Mutating an antibody Fv against a Rothia LytTR domain

The target was an HTH LytTR-type domain-containing protein from Rothia: MKFTLTLDRKFQETRVDVTAPQLTAEIEELQNYLASKSLVPLLAHTKGNAVPLDLKQTLRFYTSDKNVYAHTTHGILQIKLRMKELETRLHTSFIRINQGELINIHWVERFDVSLSTTIGVVLKDGTRCFVSRRSLARVKQALGL

The starting antibody Fv, numbered here sequentially along each chain, was: VH: QVQLVQSGAELKKPGSSVKVSCKASGYTFINYVMNWVKQAPGQGLEWIGRIVPLFDDTHYNQDFKDKATLTVDKSTNTAYMELSSLRSEDTAVYYCARIWDLSLGDWGQGTLVTVSS VL: DIQMTQSPSTLSASVGDRVTITCKASENILTVLSWYQQKPGKAPKLLIYGASTLRTGVPSRFSGSGSGTDFTLTISSLQPDDFATYYCGQYFEGDITFGQGTKVEVK

Modelled complex:
Amino acid sequence: MKFTLTLDRKFQETRVDVTAPQLTAEIEELQNYLASKSLVPLLAHTKGNAVPLDLKQTLRFYTSDKNVYAHTTHGILQIKLRMKELETRLHTSFIRINQGELINIHWVERFDVSLSTTIGVVLKDGTRCFVSRRSLARVKQALGL
Amino acid sequence: QVQLVQSGAELKKPGSSVKVSCKASGYTFINYVMNWVKQAPGQGLEWIGRIVPLFDDTHYNQDFKDKATLTVDKSTNTAYMELSSLRSEDTAVYYCARIWDLSLGDWGQGTLVTVSS
Amino acid sequence: DIQMTQSPSTLSASVGDRVTITCKASENILTVLSWYQQKPGKAPKLLIYGASTLRTGVPSRFSGSGSGTDFTLTISSLQPDDFATYYCGQYFEGDITFGQGTKVEVK
Repeated sequence: MKFTLTLDRKFQETRVDVTAPQLTAEIEELQNYLASKSLVPLLAHTKGNAVPLDLKQTLRFYTSDKNVYAHTTHGILQIKLRMKELETRLHTSFIRINQGELINIHWVERFDVSLSTTIGVVLKDGTRCFVSRRSLARVKQALGL
Repeated sequence: QVQLVQSGAELKKPGSSVKVSCKASGYTFINYVMNWVKQAPGQGLEWIGRIVPLFDDTHYNQDFKDKATLTVDKSTNTAYMELSSLRSEDTAVYYCARIWDLSLGDWGQGTLVTVSS
Repeated sequence: DIQMTQSPSTLSASVGDRVTITCKASENILTVLSWYQQKPGKAPKLLIYGASTLRTGVPSRFSGSGSGTDFTLTISSLQPDDFATYYCGQYFEGDITFGQGTKVEVK
């Protein structure tokens, strides 16, 4: 695969054009990676403001009192999407571990596999979560457990 | 064993600056948010700001944005807070504190900074 | 800015008493509230996080409750080691803010 970089101040946005004789697994992986960089940012809400959510600083999403929240390095922000919609938009590094939580695998300190009935999760800020029985196979497959 | 060991007490003159250190051990330093807290004599706790070492990303209490500068040295697992243009009201004990489940779980022993004319 | 108001400011109690300290947030903070204990000349110590979860090593006589705006720290039977100043703190949004403190002192 050849790479060419063209920089000019006339360009208003970054574009990626892929030319190939046929679709390959490498191209599909590239498409999936670029799609995870949504053109419409995920918005988070605080005190009547809507701001782009910094996903790299988001440890997990969780539900409380029928609302969805982002647990970030800077505190809690409300998300105006349902958990299922979030899961669809966040396919790359976020994994559903139970009915009400999505974790960012990059913020996992360790998995506690000593439990006989489930897997514990410890996040890098000390937060503890548990994988539901229903999610166990999916989580094991996604992380090679 | 998480340990946060701060630098020793400082006696400073008005208008000078001071850099307080907080050396971390017992955990992966780059992965955890570090916070700083002020406690003036006989007063309560006042949050100064935080730094996310992984990204060098800082966030300050508005009251301290022109007073405090937070940095880290990833090679020595040390967080720093620099206070500039010191005044008598900057006399306080200053704490570093590591994140724990959206709280301040592990605290340094504190550094007394005294500003006197 | 989320303001935290503690009550009372000072509390006189005897060993064995049940002690209750309240903390009120100016806005809904869900359960993102912590309780700290501080003794003179010492750093604060985290007792409770998530409104009701005891930090490892904290005696079971301490308990926390509440959600939203109203929170309570309870010491079921005060011990000599519990005479200290107690602070609530929130980490719900941006800036961390603390209550003004509650000093628990010998009656």

The site comprised target strands bearing Tyr69, His71, Ile76 and Thr127, and loops including Thr73 to Gly75, Lys124 and Asp125. All three heavy-chain binding loops made contact, as did the first and third light-chain loops. All structures and outcomes below were computed by a prediction model, and real binding may differ.

The first mutant had glutamate in place of heavy-chain Asp57 and arginine in place of heavy-chain Asp101. Asp57 had hydrogen-bonded to target Gln57 and His74. Asp101 had hydrogen-bonded to target Thr127 and, backbone to backbone, to the similarly charged Asp125. Predicted binding was far weaker, and no reliable pose emerged. The longer side chains may have disrupted closely spaced bonds, but neither could be blamed alone.

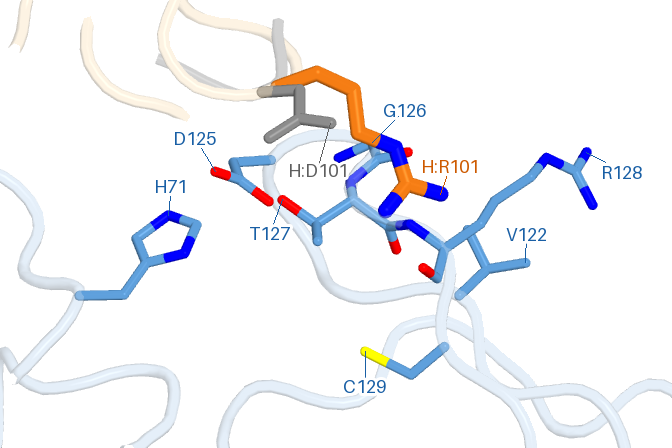
Arginine in place of heavy-chain Asp101, overlaid on the parent's pose near target Asp125 and Thr127, with the old side chain gray, the new orange and the target blue. Here and below, any dashes link polar atoms that lie close in one sampled model; the text goes by what most predictions agree on, which may be fewer bonds.

Glutamine in place of heavy-chain Asp101 removed the negative charge beside target Asp125 and kept a polar group for Thr127. This mutant came out behind in the prediction. Its placement was uncertain, but any relief of repulsion apparently counted for less than aspartate's fit.

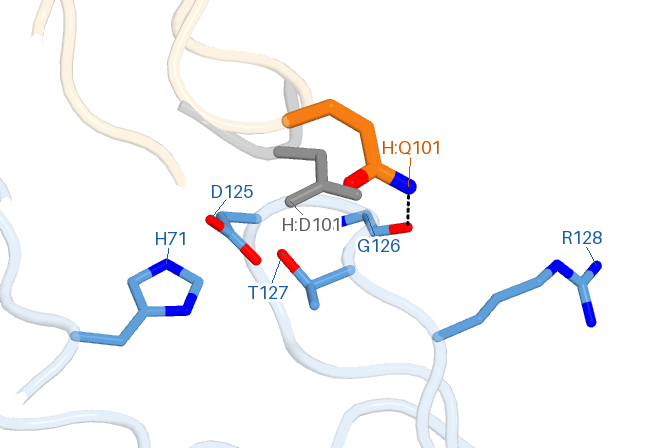
Glutamine in place of heavy-chain Asp101, near target Asp125 and Thr127.

Next came tryptophan in place of light-chain Phe92, which lay against target Ile76 and shared a backbone hydrogen bond with it. The mutation was expected to hurt badly. The model found no convincing complex, perhaps because the larger ring crowded the paired backbones.

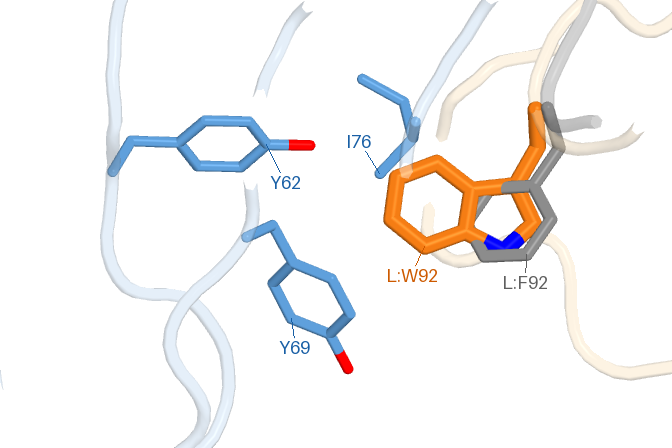
Tryptophan in place of light-chain Phe92, overlaid near target Tyr69 and Ile76.

Aspartate in place of heavy-chain Leu102 altered a residue resting on target His71, Gly75 and Ile76. The mutant fell far behind in the prediction, with no dependable pose. It probably lost nonpolar packing and put a charge where water could not easily reach it.

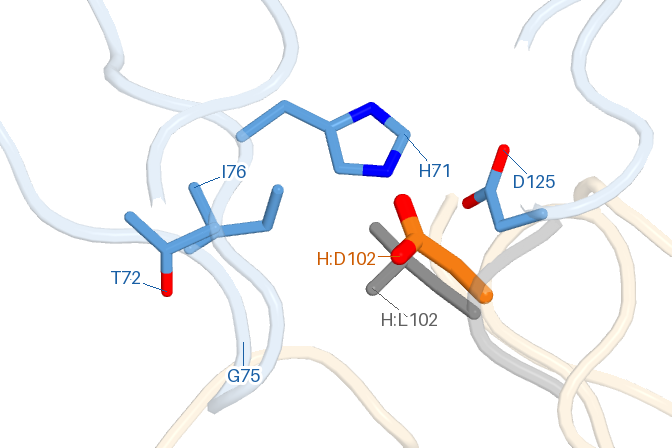
Aspartate in place of heavy-chain Leu102, overlaid near target His71, Gly75 and Ile76.

Glutamine was then put in place of light-chain Leu30, which touched target Tyr69. Predicted binding was stronger, and this mutant replaced the starting design as the parent sequence. Gln30 lay against target Tyr62 and hydrogen-bonded to it, suggesting that an amide suited these tyrosines better than a hydrocarbon did. Elsewhere, heavy-chain Asp101 lost its close charge encounter with target Asp125, while light-chain Tyr91 and Gly94 lost contacts with target His74.

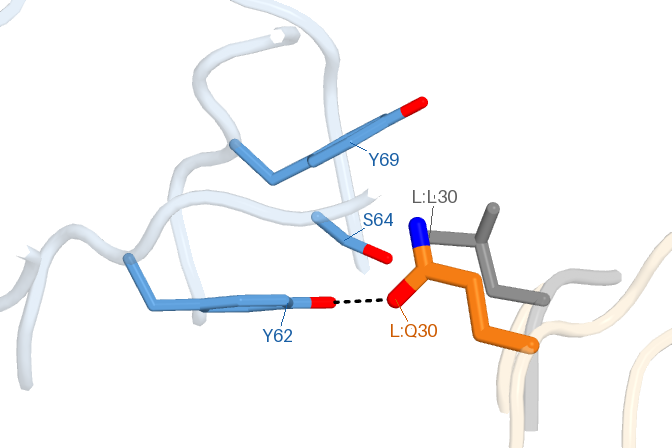
Glutamine in place of light-chain Leu30, near target Tyr62 and Tyr69.

Asparagine in place of heavy-chain Tyr32 removed a side chain that covered target Lys124 and Asp125 and hydrogen-bonded to Glu109 and the Lys124 backbone. The mutant came out ahead in the prediction and became the parent sequence. Asn32 kept only the bond to the Lys124 backbone. The contacts alone did not explain the gain, although a smaller residue may have made that bond with less strain.

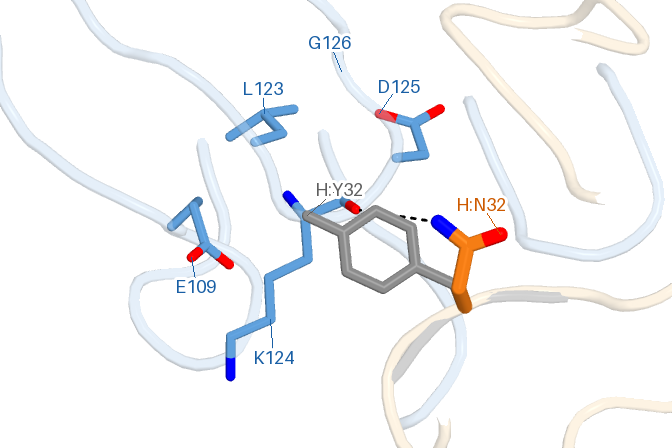
Asparagine in place of heavy-chain Tyr32, near target Glu109, Lys124 and Asp125.

Another mutant carried phenylalanine in place of heavy-chain Ile99, which sat against target Asp125. Predicted binding weakened sharply. No pose could be trusted, and there may have been too little room for a ring.

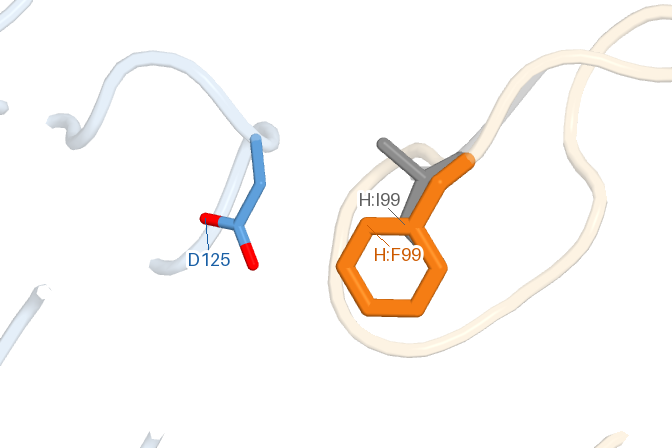
Phenylalanine in place of heavy-chain Ile99, overlaid near target Asp125.

Phenylalanine in place of heavy-chain Asp101 was combined with tyrosine in place of heavy-chain Leu102. The aspartate had bonded to target Asp125 and Thr127, and the leucine had touched target His71 and Ile76. Together the mutations were expected to hurt greatly. The complex was poorly defined; two rings may have overfilled the space, though their effects could not be separated.

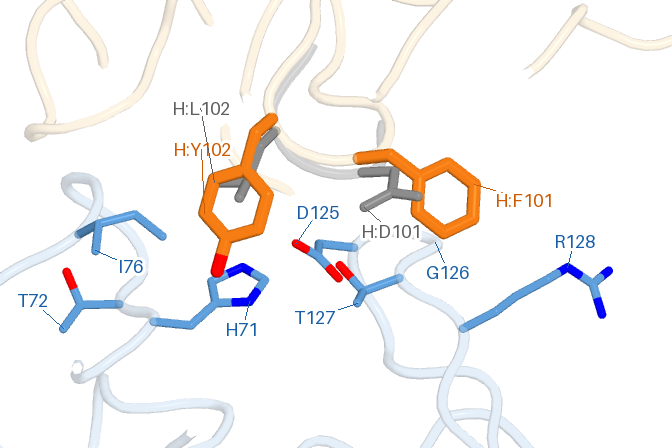
Phenylalanine and tyrosine in place of heavy-chain Asp101 and Leu102, overlaid near target His71, Ile76 and Thr127.

Valine in place of heavy-chain Ile99 was paired with aspartate in place of light-chain Glu93. Ile99 had leaned on target Asp125, while Glu93 had formed a hydrogen bond with target Thr46 and a salt bridge with Lys47. The pair came out ahead in the prediction, and both mutations entered the parent sequence. Val99 only grazed Asp125. Asp93 gave up Thr46 but kept the bridge to Lys47, which gained another from light-chain Asp95. Light-chain Tyr91 lost its hydrogen bond to the backbone of target Thr73. Better charge pairing was a plausible reason for the gain, but neither mutation was tested alone.

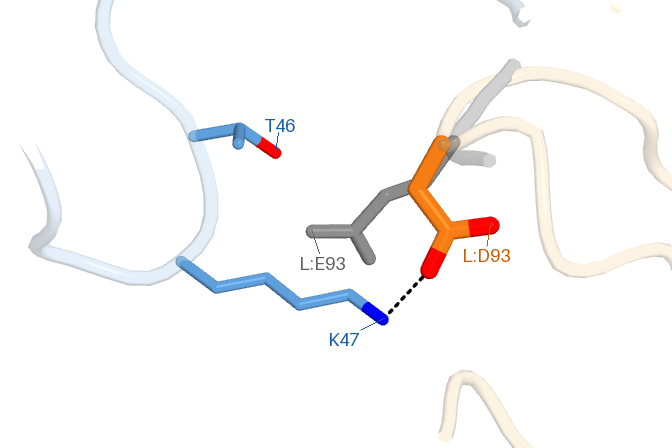
Aspartate in place of light-chain Glu93, near target Thr46 and Lys47.

Aspartate in place of light-chain Tyr91 changed the residue lying over target Gly75. Predicted binding was much weaker, and the model could not place the antibody reliably. Glycine leaves its backbone open to a flat ring, and a short, charged group probably covered it poorly.

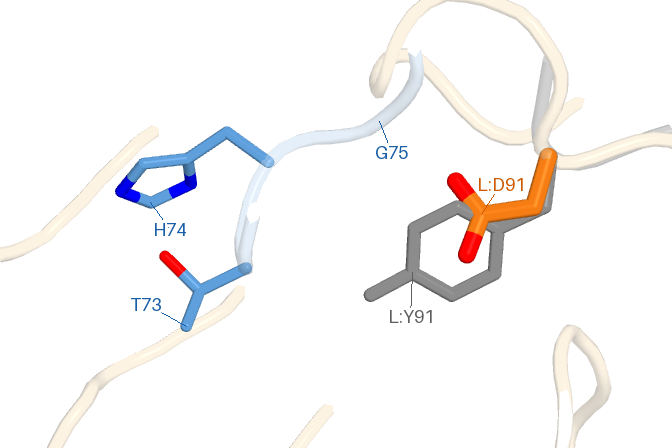
Aspartate in place of light-chain Tyr91, overlaid near target Thr73, His74 and Gly75.

With leucine in place of heavy-chain Asp101, the hydrogen-bonding partner of target Thr127 became nonpolar while keeping a similar shape. This mutant came out far behind in the prediction and had no settled pose. Taken with the glutamine result, this suggested that the position needed both short reach and polarity.

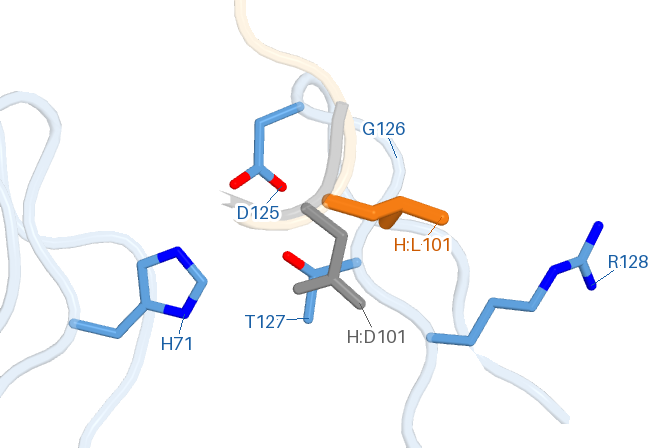
Leucine in place of heavy-chain Asp101, overlaid near target Asp125 and Thr127.

Leucine was also tried in place of heavy-chain Asp57, which hydrogen-bonded to target Gln57 and His74. The prediction was for far weaker binding. Leu57 still touched Gln57 but made neither bond, the likely cause of the decline. Heavy-chain His59 picked up a hydrogen bond to His74, evidently too little to compensate, and the charge of heavy-chain Asp101 again lay close to target Asp125.

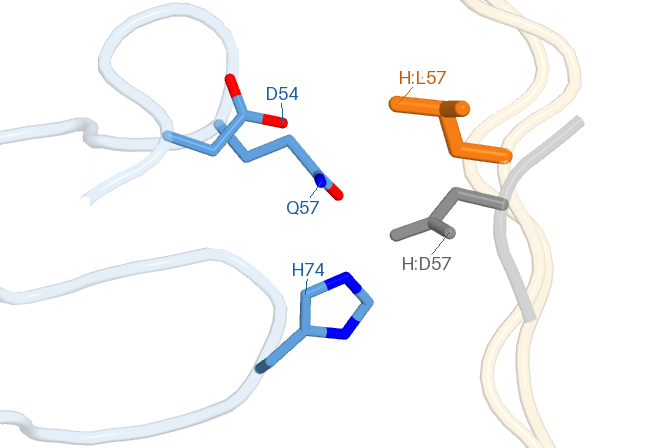
Leucine in place of heavy-chain Asp57, near target Gln57 and His74.

Tyrosine in place of heavy-chain Asn32 returned the original residue to a position bonded to the backbone of target Lys124. The reversal was expected to hurt considerably. The ring again covered target Lys124 and Asp125, but the hydrogen bond was gone, as was the bridge from light-chain Asp95 to target Lys47. Its bulk may have shifted how the whole antibody sat.

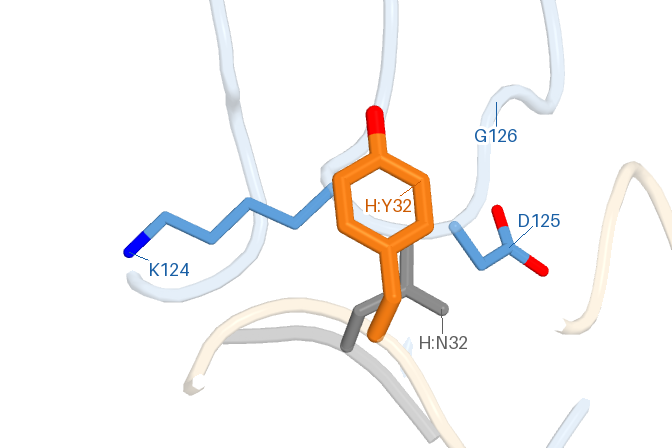
Tyrosine in place of heavy-chain Asn32, near target Lys124 and Asp125.

Asparagine in place of light-chain Phe92 exchanged the ring on target Ile76 for a small amide. Predicted binding dropped steeply, leaving no credible pose. Since tryptophan had also fared poorly, the position seemed to need nonpolar surface of about phenylalanine's size.

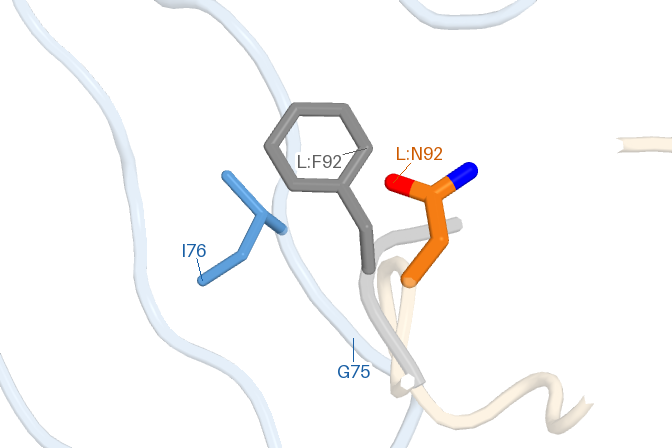
Asparagine in place of light-chain Phe92, overlaid near target Gly75 and Ile76.

Valine in place of light-chain Tyr91 exchanged the ring over target Gly75 for a branched hydrocarbon. The prediction put this mutant far behind, with its contacts unresolved. Like aspartate, valine probably lacked the reach and flat face of tyrosine.

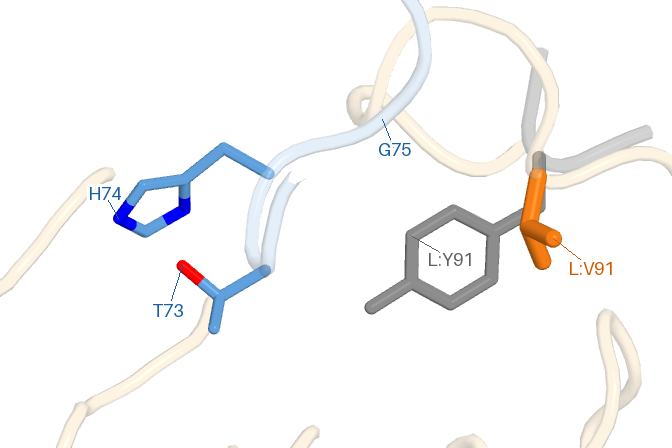
Valine in place of light-chain Tyr91, overlaid near target Thr73, His74 and Gly75.

The best design carried heavy-chain Asn32 and Val99 with light-chain Gln30 and Asp93. Its interface was confidently modelled, and it came out far ahead of the starting antibody in the prediction. Its sequence was: VH: QVQLVQSGAELKKPGSSVKVSCKASGYTFINNVMNWVKQAPGQGLEWIGRIVPLFDDTHYNQDFKDKATLTVDKSTNTAYMELSSLRSEDTAVYYCARVWDLSLGDWGQGTLVTVSS VL: DIQMTQSPSTLSASVGDRVTITCKASENIQTVLSWYQQKPGKAPKLLIYGASTLRTGVPSRFSGSGSGTDFTLTISSLQPDDFATYYCGQYFDGDITFGQGTKVEVK

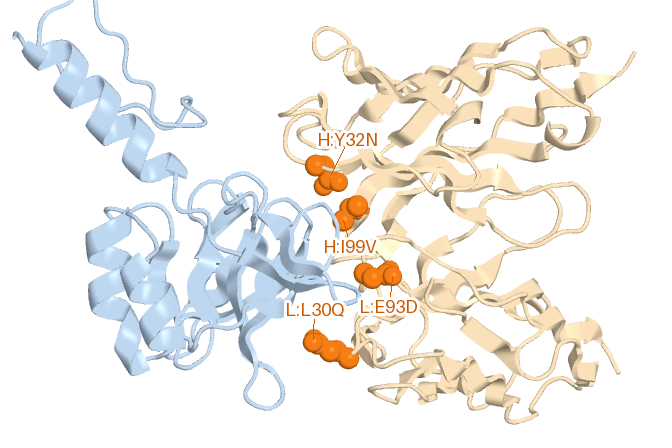
The final complex, with the target pale blue, the antibody pale orange and the mutated side chains as orange spheres.

Against this target, the predictions favored a closely fitted center: heavy-chain Leu102 on target His71 and Ile76, light-chain Phe92 on Ile76, and the ring of light-chain Tyr91 over Gly75. Around it they favored short hydrogen-bonding side chains, with heavy-chain Asp57 facing target Gln57 and His74, heavy-chain Asp101 facing Thr127, and heavy-chain Asn32 facing the Lys124 backbone. They also preferred an amide at light-chain position 30 for target Tyr62 and, less certainly, aspartates at light-chain positions 93 and 95 for target Lys47. They disfavored added rings in the third heavy-chain loop, charge or a marked change of size in the central packing residues, and longer or nonpolar replacements for the two heavy-chain aspartates.